# Design review of a nanobody against red algal profilin

## The starting interface

The starting design was a 115-residue nanobody modelled against profilin, an actin-binding protein, from Rhodophyta. It sat across the target's N-terminal and C-terminal helices and the adjoining chain ends.

Target sequence: MSWQSYIDDNLLASGFCYAAICGFDGSPWANSPGFQLLPEEATLLSKVLSEGNIDTIASNGFTVAGQKYAFTRADLDDEEAAPSIQGRCKEEGLSGRGLIVMKSNQALIVGVHDPEYTSATFRQVNLDMTNLANYLMENGF

Starting nanobody sequence: QLQLVESGGGLVQAGGSMRLSCAASRNIDNMLTGWHRQAPGKQRELVAKILFGITLYADSVKGRFTISRDNTKNTVYLQMNSLKVEDTAVYYCAASEFSRTEEYWGQGTQVTVSS

The two are predicted to dock like this:
């Protein structure tokens, strides 16, 4: 058993089409096939989530696994919940894709939702990732 | 239902070593497991946790204690080296799982470190 079971049995089963759990430097703990963050992507998002300064990503967007996203939302002000960022894919033909990144005490938890690949709503996958991230935070992970 | 039973405690001289074991009554592969301790007159405190090979330690035990797990035996271990008198406490094994609300605790095992 490994961190991959959180990918397979919780995140993908919830309705994410891609998911990853990685260190703040991008080192992979587990991921769906072919879905890894670049080190510069993980470092940027970790800094935004820890420091709460969204200015650059709100102005310029950001990338995850090399794909471009427009910033849409951050939830950074609930001290009892994992901080999170949401985005919408800017790649041609993929505008239906949503992105969620959450930060626990030790990891980034990342998921891509695409309504072409699942009947689960973005709200549902967000709730399921939130439950996992909060569990990890509450236990020091 | 999960039962946790600690063993391996006892009396040891300062500077010595001791290994605690926590036997689980069923499979614990997907569970967060760990050790806590409670010294006389103090609140129970975390000693160490392990989840999928990632470990956490209290600052007071880093470098001296090692948590490990043998999933084939459903057993969690705490290797305690360079023991100090302040490590004297009842040590409790604990387990929980993400998809479940229950937390499970053992009855505790006494560790006494003499000078």
């Amino acid at each position: 058993m490994s961190w991959q079971s959180y990918i397979d049995d919780n995140l993908l089963a919830s309705g994410f089409c891609y998911a990853a759990i990685c260190g703040f430097d991008g080192s992979p703990w587990a991921n769906s096939p072919g879905f890894q963050l670049l080190p510069e992507e993980a470092t940027l998002l970790s800094k935004v989530l820890s420091e709460g300064n969204i200015d650059t990503i709100a102005s310029n967007g950001f990338t995850v696994a090399g794909q471009k996203y427009a910033f849409t939302r951050a939830d950074l002000d609930d001290e009892e919940a994992a901080p999170s960022i949401q985005g919408r894919c800017k790649e041609e033909g993929l505008s239906g894709r949503g992105l969620i990144v959450m930060k626990s005490n030790q990891a980034l938890i990342v998921g891509v939702h695409d309504p072409e690949y699942t009947s689960a709503t973005f709200r549902q996958v967000n709730l399921d990732m939130t439950n996992l991230a909060n569990y990890l935070m509450e236990n020091g992970f | 239902q999960l039962q946790l039973v600690e063993s391996g405690g006892g009396l040891v001289q300062a500077g010595g070593s001791m290994r605690l074991s926590c036997a689980a009554s069923r499979n614990i592969d997907n569970m967060l497991t760990g050790w806590h301790r409670q010294a006389p007159g103090k609140q129970r405190e975390l000693v160490a946790k392990i989840l999928f090979g990632i470990t956490l330690y209290a600052d007071s035990v880093k470098g001296r204690f090692t948590i490990s797990r043998d999933n084939t035996k459903n057993t969690v271990y705490l290797q305690m080296n360079s023991l100090k008198v302040e490590d004297t406490a009842v040590y409790y094994c604990a387990a929980s799982e993400f998809s479940r609300t229950e937390e499970y605790w053992g009855q505790g095992t006494q560790v006494t470190v003499s000078s």

All structures were predicted, and every effect on binding was computed from those models rather than measured. Numbering is sequential along each chain and follows no antibody scheme.

In CDR2, Phe52 lay against target Met1, Ser2, Trp3 and Tyr6, with a backbone hydrogen bond to Trp3. Binder Leu51 and Ile54 each bridged target Trp3 and Phe141. Binder Lys49 hydrogen-bonded to target Asn139 and touched Phe141, while binder Leu56 covered target Gly140 and Phe141.

In CDR3, Phe98 rested among target Tyr6, Asn10, Asn131, Leu132 and Tyr135, and binder Ser96 hydrogen-bonded to that same Tyr135. From CDR1, Asp29 met target Met1, and Leu32 met target Asn139 and Phe141. Each candidate was made by substituting nanobody residues in the running best.

## The target's N terminus and the neighbouring helical face

The first candidate combined asparagine 30 to threonine, isoleucine 50 to valine and phenylalanine 98 to leucine, and predicted binding was greatly reduced. Binder Leu98 still reached target Tyr6, Leu132 and Tyr135 but no longer Asn10 or Asn131. Binder Thr30 picked up target Met1, while position 50 stayed marginal. Leucine may have filled the space between the helices less well than a ring, though its effect was not isolated.

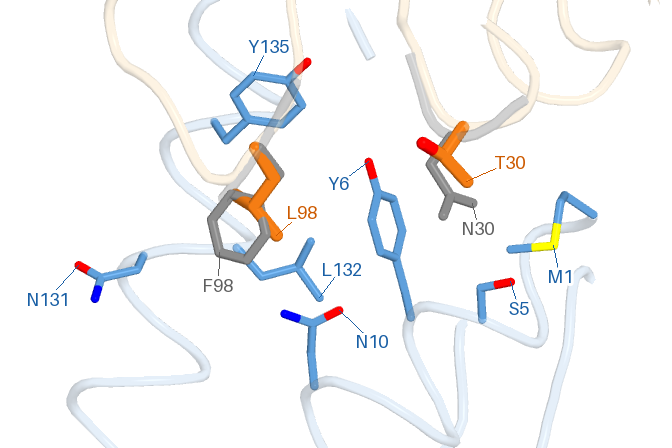
Phenylalanine 98 to leucine and asparagine 30 to threonine near target Met1, Tyr6 and Tyr135, with old side chains gray, new ones orange and target residues blue. Dashes in these pictures mark polar contacts in a single prediction; the text counts only contacts that most of the models share.

Changing asparagine 30 to serine and phenylalanine 52 to leucine had a strongly negative predicted effect. The nanobody could not be placed reliably, so its new contacts were unknown. Binder Asn30 had only grazed target Ser5, which made the loss of the well-packed Phe52 ring the more plausible cause.

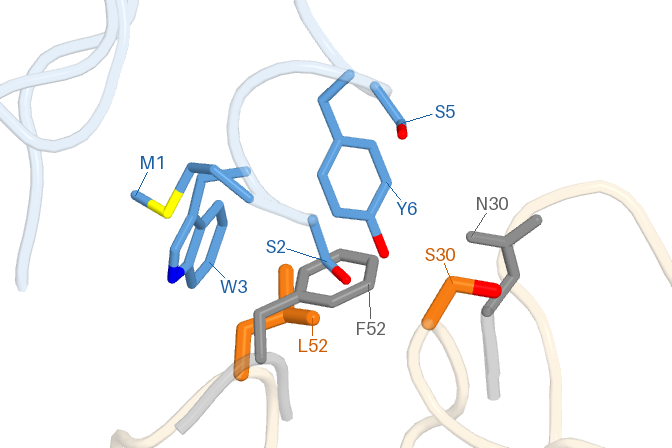
Phenylalanine 52 to leucine and asparagine 30 to serine, with target Met1, Ser2, Trp3, Ser5 and Tyr6.

With phenylalanine 52 to glutamine, isoleucine 54 to glutamine and leucine 56 to alanine, predicted binding was essentially unchanged. Binder Gln52 kept only target Ser2, whereas Gln54 added target Trp29 and Ala56 retained its predecessor's partners. Binder Leu32 gained target Tyr135, binder Leu46 gained target Asn139, and binder Leu51 exchanged target Phe141 for Ser2. These gains may have offset the missing ring. The starting design remained the running best.

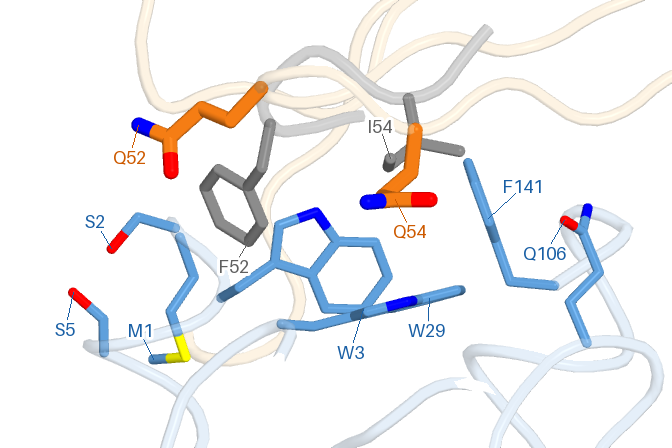
Phenylalanine 52 to glutamine and isoleucine 54 to glutamine, with target Ser2, Trp3, Trp29 and Phe141.

Isoleucine 54 to tryptophan, made alone, was predicted to destabilize the complex. The indole kept target Trp3 and Phe141 and extended to Trp29, Gln106 and Ala107. However, target Trp3 lost both its packing with binder Leu51 and its hydrogen bond to the backbone of binder Phe52. The added bulk appeared to win contacts at its neighbours' expense.

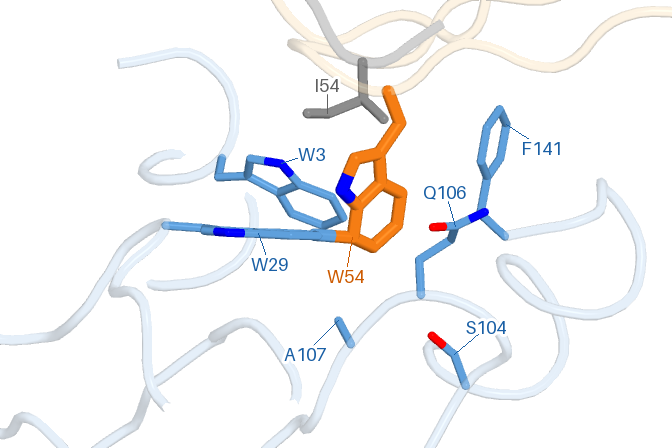
Isoleucine 54 to tryptophan, with target Trp3, Trp29, Gln106, Ala107 and Phe141.

A candidate pairing leucine 51 to tryptophan with phenylalanine 52 to leucine underperformed badly in silico and gave no dependable binding geometry. Both original residues had lain against target Trp3. Enlarging one while shrinking the other may have spoiled the fit around it.

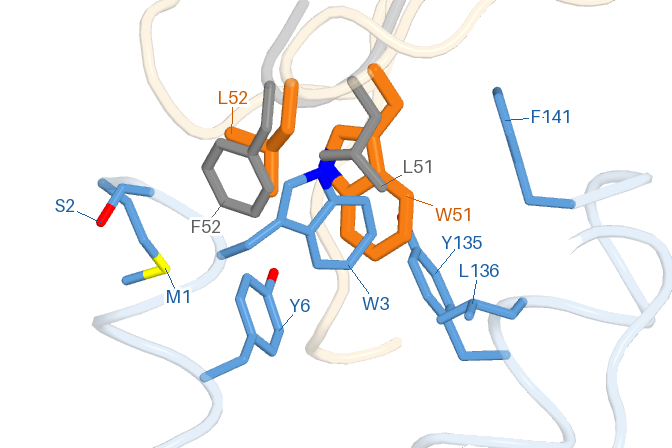
Leucine 51 to tryptophan and phenylalanine 52 to leucine, with target Trp3, Tyr6 and Phe141.

## The target's C-terminal helix and tail

On its own, phenylalanine 98 to tyrosine left predicted binding about the same and was not carried forward. The ring kept all its packing partners, and the new hydroxyl hydrogen-bonded to the backbone of target Leu132. That bond may only have repaid the cost of removing the hydroxyl from water.

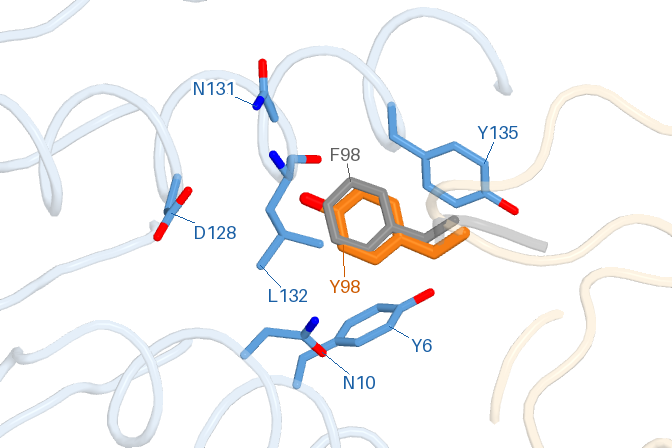
Phenylalanine 98 to tyrosine, with target Tyr6, Asn10, Leu132 and Tyr135.

Aspartate 29 to glycine together with serine 96 to lysine was predicted to destabilize the complex severely. No trustworthy placement emerged. Glycine removed the side chain that had met target Met1, and a long, charged lysine may not have fitted where serine had bonded to target Tyr135. Either could have contributed.

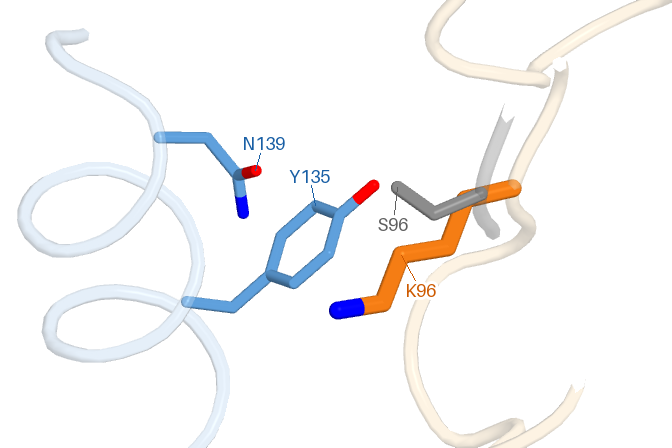
Serine 96 to lysine, with target Tyr135 and Asn139.

Leucine 32 to valine together with leucine 56 to asparagine improved predicted binding, and this candidate became the running best. Binder Val32 kept target Asn139 and Phe141 and added Tyr135, while binder Asn56 kept target Gly140 but released Phe141. Elsewhere, binder Lys49 packed against target Asn139, binder Leu51 reached target Tyr6, and the backbone of binder Thr55 hydrogen-bonded to target Gln106. Such scattered gains suggested that the smaller side chains let the nanobody settle more closely.

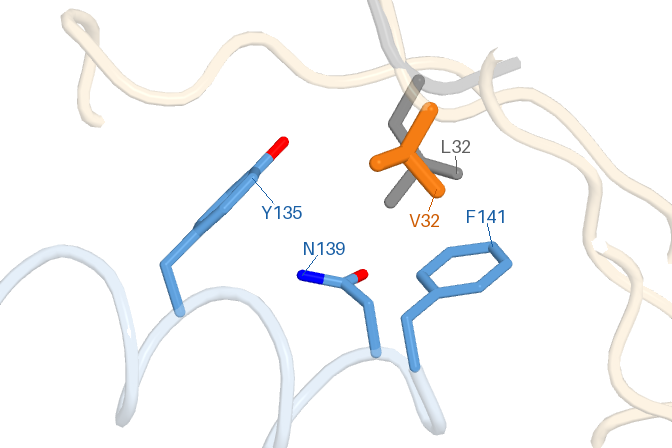
Leucine 32 to valine, with target Tyr135, Asn139 and Phe141.

For aspartate 29 to tyrosine, threonine 55 to isoleucine and phenylalanine 98 to tyrosine, the predicted effect was strongly negative. The model was too uncertain to show contacts. Since binder Tyr98 had been tolerated alone, suspicion fell on the bulky Tyr29, at a position facing target Met1, or on Ile55, at the site of the backbone bond to target Gln106.

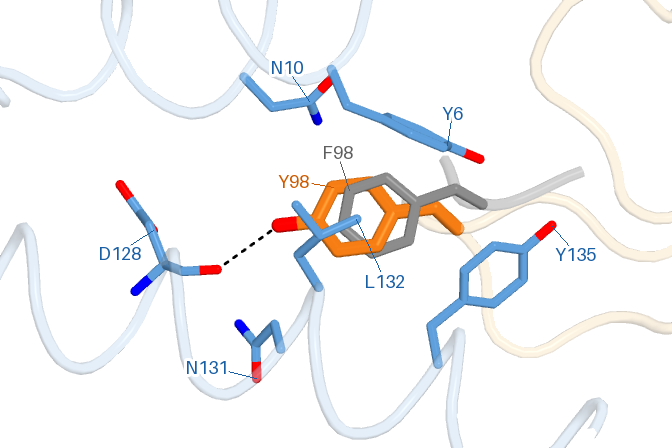
Phenylalanine 98 to tyrosine, with target Tyr6, Asp128, Asn131, Leu132 and Tyr135.

Combining phenylalanine 52 to glutamine with phenylalanine 98 to threonine sharply reduced predicted binding, again without a reliable geometry. This removed the ring on the target's N terminus and the ring between its helices. Binder Gln52 had been tolerated in another combination, so the small, polar Thr98, or the joint loss of both rings, was the likelier cause.

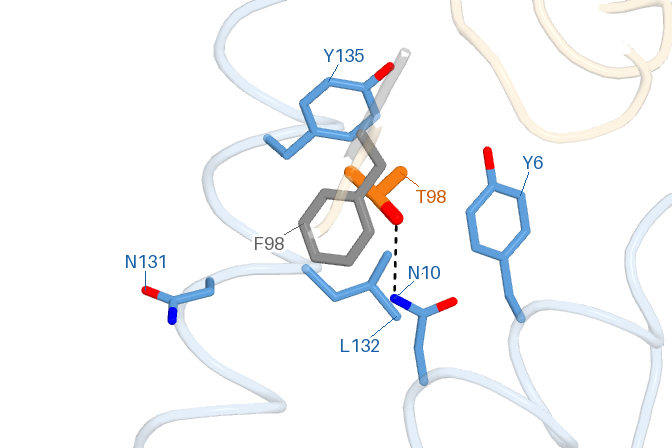
Phenylalanine 98 to threonine, with target Tyr6, Asn10, Asn131, Leu132 and Tyr135.

The single substitution serine 96 to asparagine outperformed the running best in silico and was kept. Binder Asn96 preserved the hydrogen bond to target Tyr135, packed against that residue and added a hydrogen bond to target Asn139. An amide reaches farther than serine's hydroxyl and carries separate donor and acceptor groups, which probably suited these polar side chains one helical turn apart.

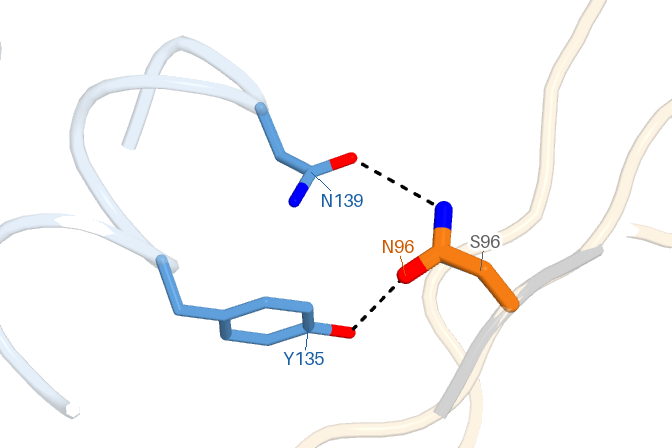
Serine 96 to asparagine, with target Tyr135 and Asn139.

Next came threonine 33 to valine, glutamate 97 to glutamine and phenylalanine 98 to tyrosine. The predicted effect was positive, and all three were carried forward. Binder Tyr98 again bonded to the backbone of target Leu132. Before and after, binder position 33 made no consistent contact and position 97 only brushed target Tyr135. With tyrosine neutral on its own earlier, the contacts did not explain the gain.

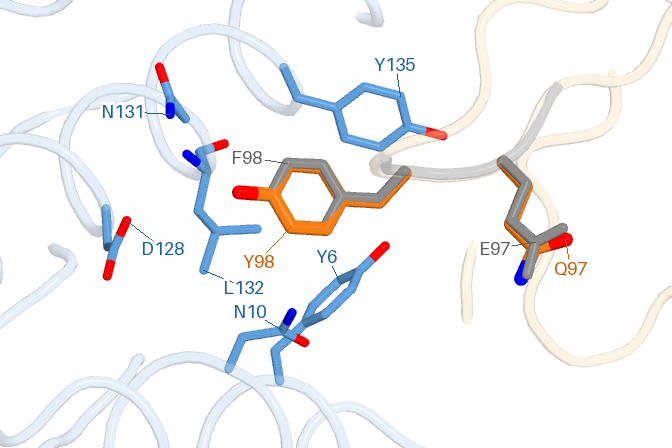
Phenylalanine 98 to tyrosine and glutamate 97 to glutamine, with target Tyr6, Leu132 and Tyr135.

## Around target Trp3, Tyr135 and Phe141

Glycine 53 to aspartate with isoleucine 54 to alanine was predicted to stabilize the complex, giving a new running best. Binder Gly53 had lacked a regular partner, whereas Asp53 hydrogen-bonded to target Trp3, and the backbone bond from binder Phe52 to that residue disappeared. Binder Ala54 still touched target Trp3 and Phe141 but no longer Trp29, which Ile54 had reached by this stage. The smaller residue may have made room for the aspartate, although neither substitution was tested alone.

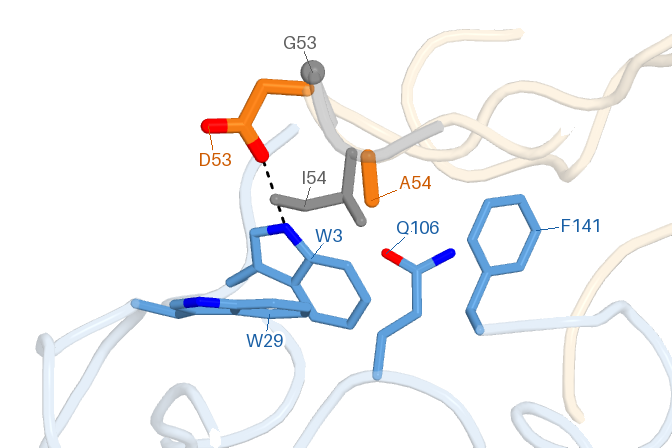
Isoleucine 54 to alanine and glycine 53 to aspartate, with target Trp3, Trp29, Gln106 and Phe141.

The candidate carrying valine 32 to leucine and glutamine 97 to leucine underperformed in silico. Both positions kept their partners, and binder Asn56 gained target Phe141. However, binder Asn96 lost its hydrogen bond to target Asn139, and the backbone of binder Tyr98 lost one to target Tyr135. Leucine at position 32 may have crowded this polar network, consistent with the earlier gain involving valine, but Leu97 could also have been responsible.

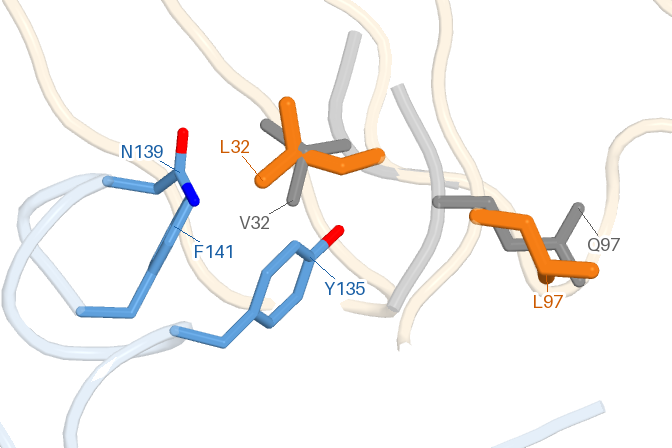
Valine 32 to leucine and glutamine 97 to leucine, with target Tyr135, Asn139 and Phe141.

Asparagine 56 to aspartate plus tyrosine 98 to phenylalanine had a roughly neutral predicted effect, and the running best stood. Binder Asp56 stayed on target Gly140 but lacked the bond that Asn56 now made to the backbone of target Asn139. Binder Phe98 kept the ring's packing while giving up hydrogen bonds to the backbones of target Asp128 and Leu132. These bonds therefore seemed to add little net stability.

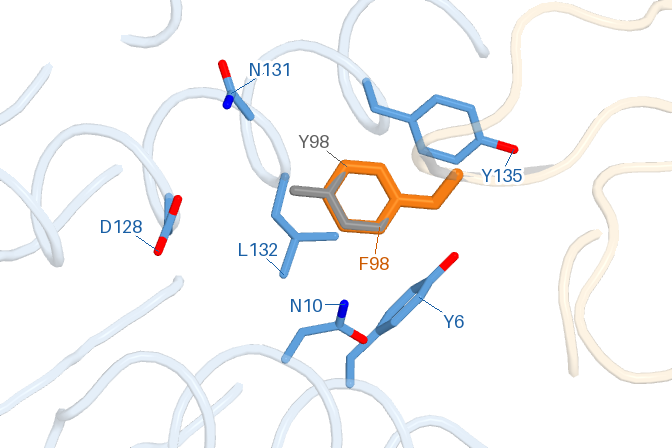
Tyrosine 98 to phenylalanine, with target Tyr6, Asp128, Leu132 and Tyr135.

## The edge at target Met1 and Ser2

After aspartate 29 to glutamate, predicted binding was about unchanged, and the substitution was not adopted. The longer side chain left target Met1 and only skimmed Ser2, while binder Ala54 lost target Trp3. Neither lost contact appeared essential.

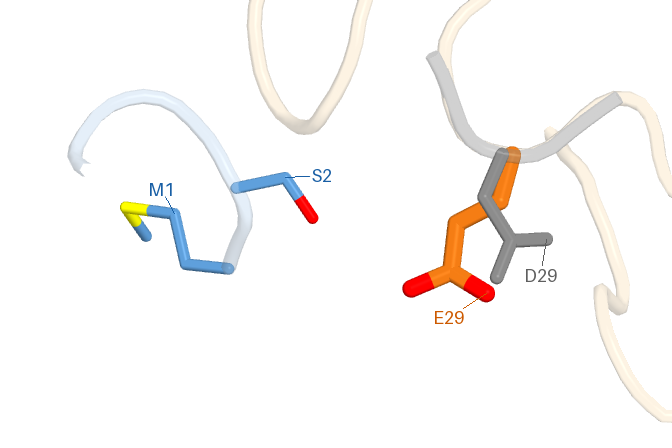
Aspartate 29 to glutamate, with target Met1 and Ser2.

Phenylalanine 52 to glutamate with aspartate 53 to leucine greatly reduced predicted binding. Binder Glu52 gained a hydrogen bond to the backbone of target Ser2 but lost Tyr6, and binder Leu53 could not replace aspartate's bond to target Trp3. Binder Asp29 also left target Met1, and binder Ala54 traded target Trp3 for Trp29. Putting a charge against aromatic surface while removing the neighbouring polar partner probably mismatched this patch.

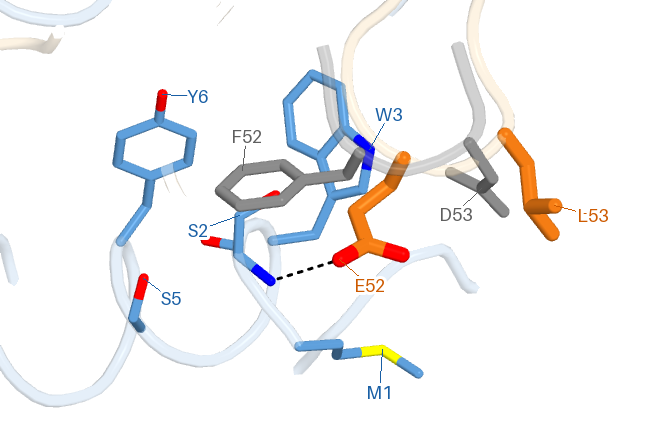
Phenylalanine 52 to glutamate and aspartate 53 to leucine, with target Met1, Ser2, Trp3 and Tyr6.

## The interface as a whole

The best design overall was the candidate that introduced Asp53 and Ala54, and it far outperformed the starting nanobody in silico, with a confidently predicted interface. It also carried Val32, Val33, Asn56, Asn96, Gln97 and Tyr98 from earlier candidates.

Final nanobody sequence: QLQLVESGGGLVQAGGSMRLSCAASRNIDNMVVGWHRQAPGKQRELVAKILFDATNYADSVKGRFTISRDNTKNTVYLQMNSLKVEDTAVYYCAANQYSRTEEYWGQGTQVTVSS

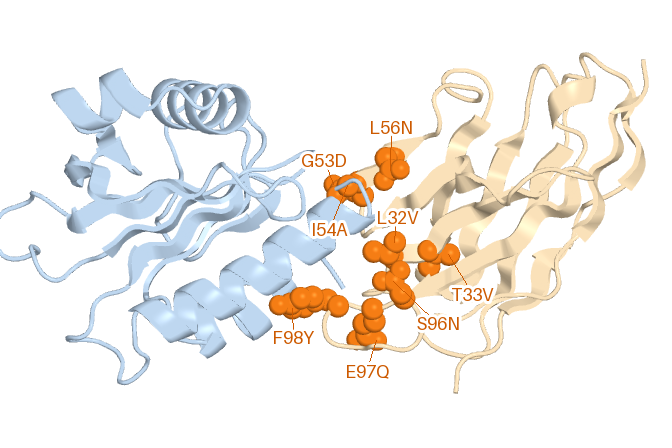
The whole final complex, with the target pale blue, the binder pale orange and side chains that differ from the start as orange spheres.

The predictions favored an aromatic ring at binder position 98, between target Tyr6, Leu132 and Tyr135, with phenylalanine and tyrosine about equal. Beside it they favored asparagine at position 96, bridging target Tyr135 and Asn139, the only gain traced to a single substitution. Around target Trp3, the preferred binder arrangement was hydrophobic Leu51 and Phe52 followed by hydrogen-bonding Asp53 and small Ala54. At the target's tail, compact Val32 and polar Asn56 were favored as a pair on the binder, though position 56 seemed tolerant. Binder Lys49 also held target Asn139 but was never varied.

The predictions argued against tryptophan at binder position 54. Less directly, because these came in combinations, they disfavored leucine or threonine at 98, lysine at 96, tryptophan at 51, and replacing Phe52 without compensating contacts. Overall they favored side chains sized to preserve their neighbours' interactions with target Trp3, Tyr135 and Asn139 over those that merely added contacts of their own.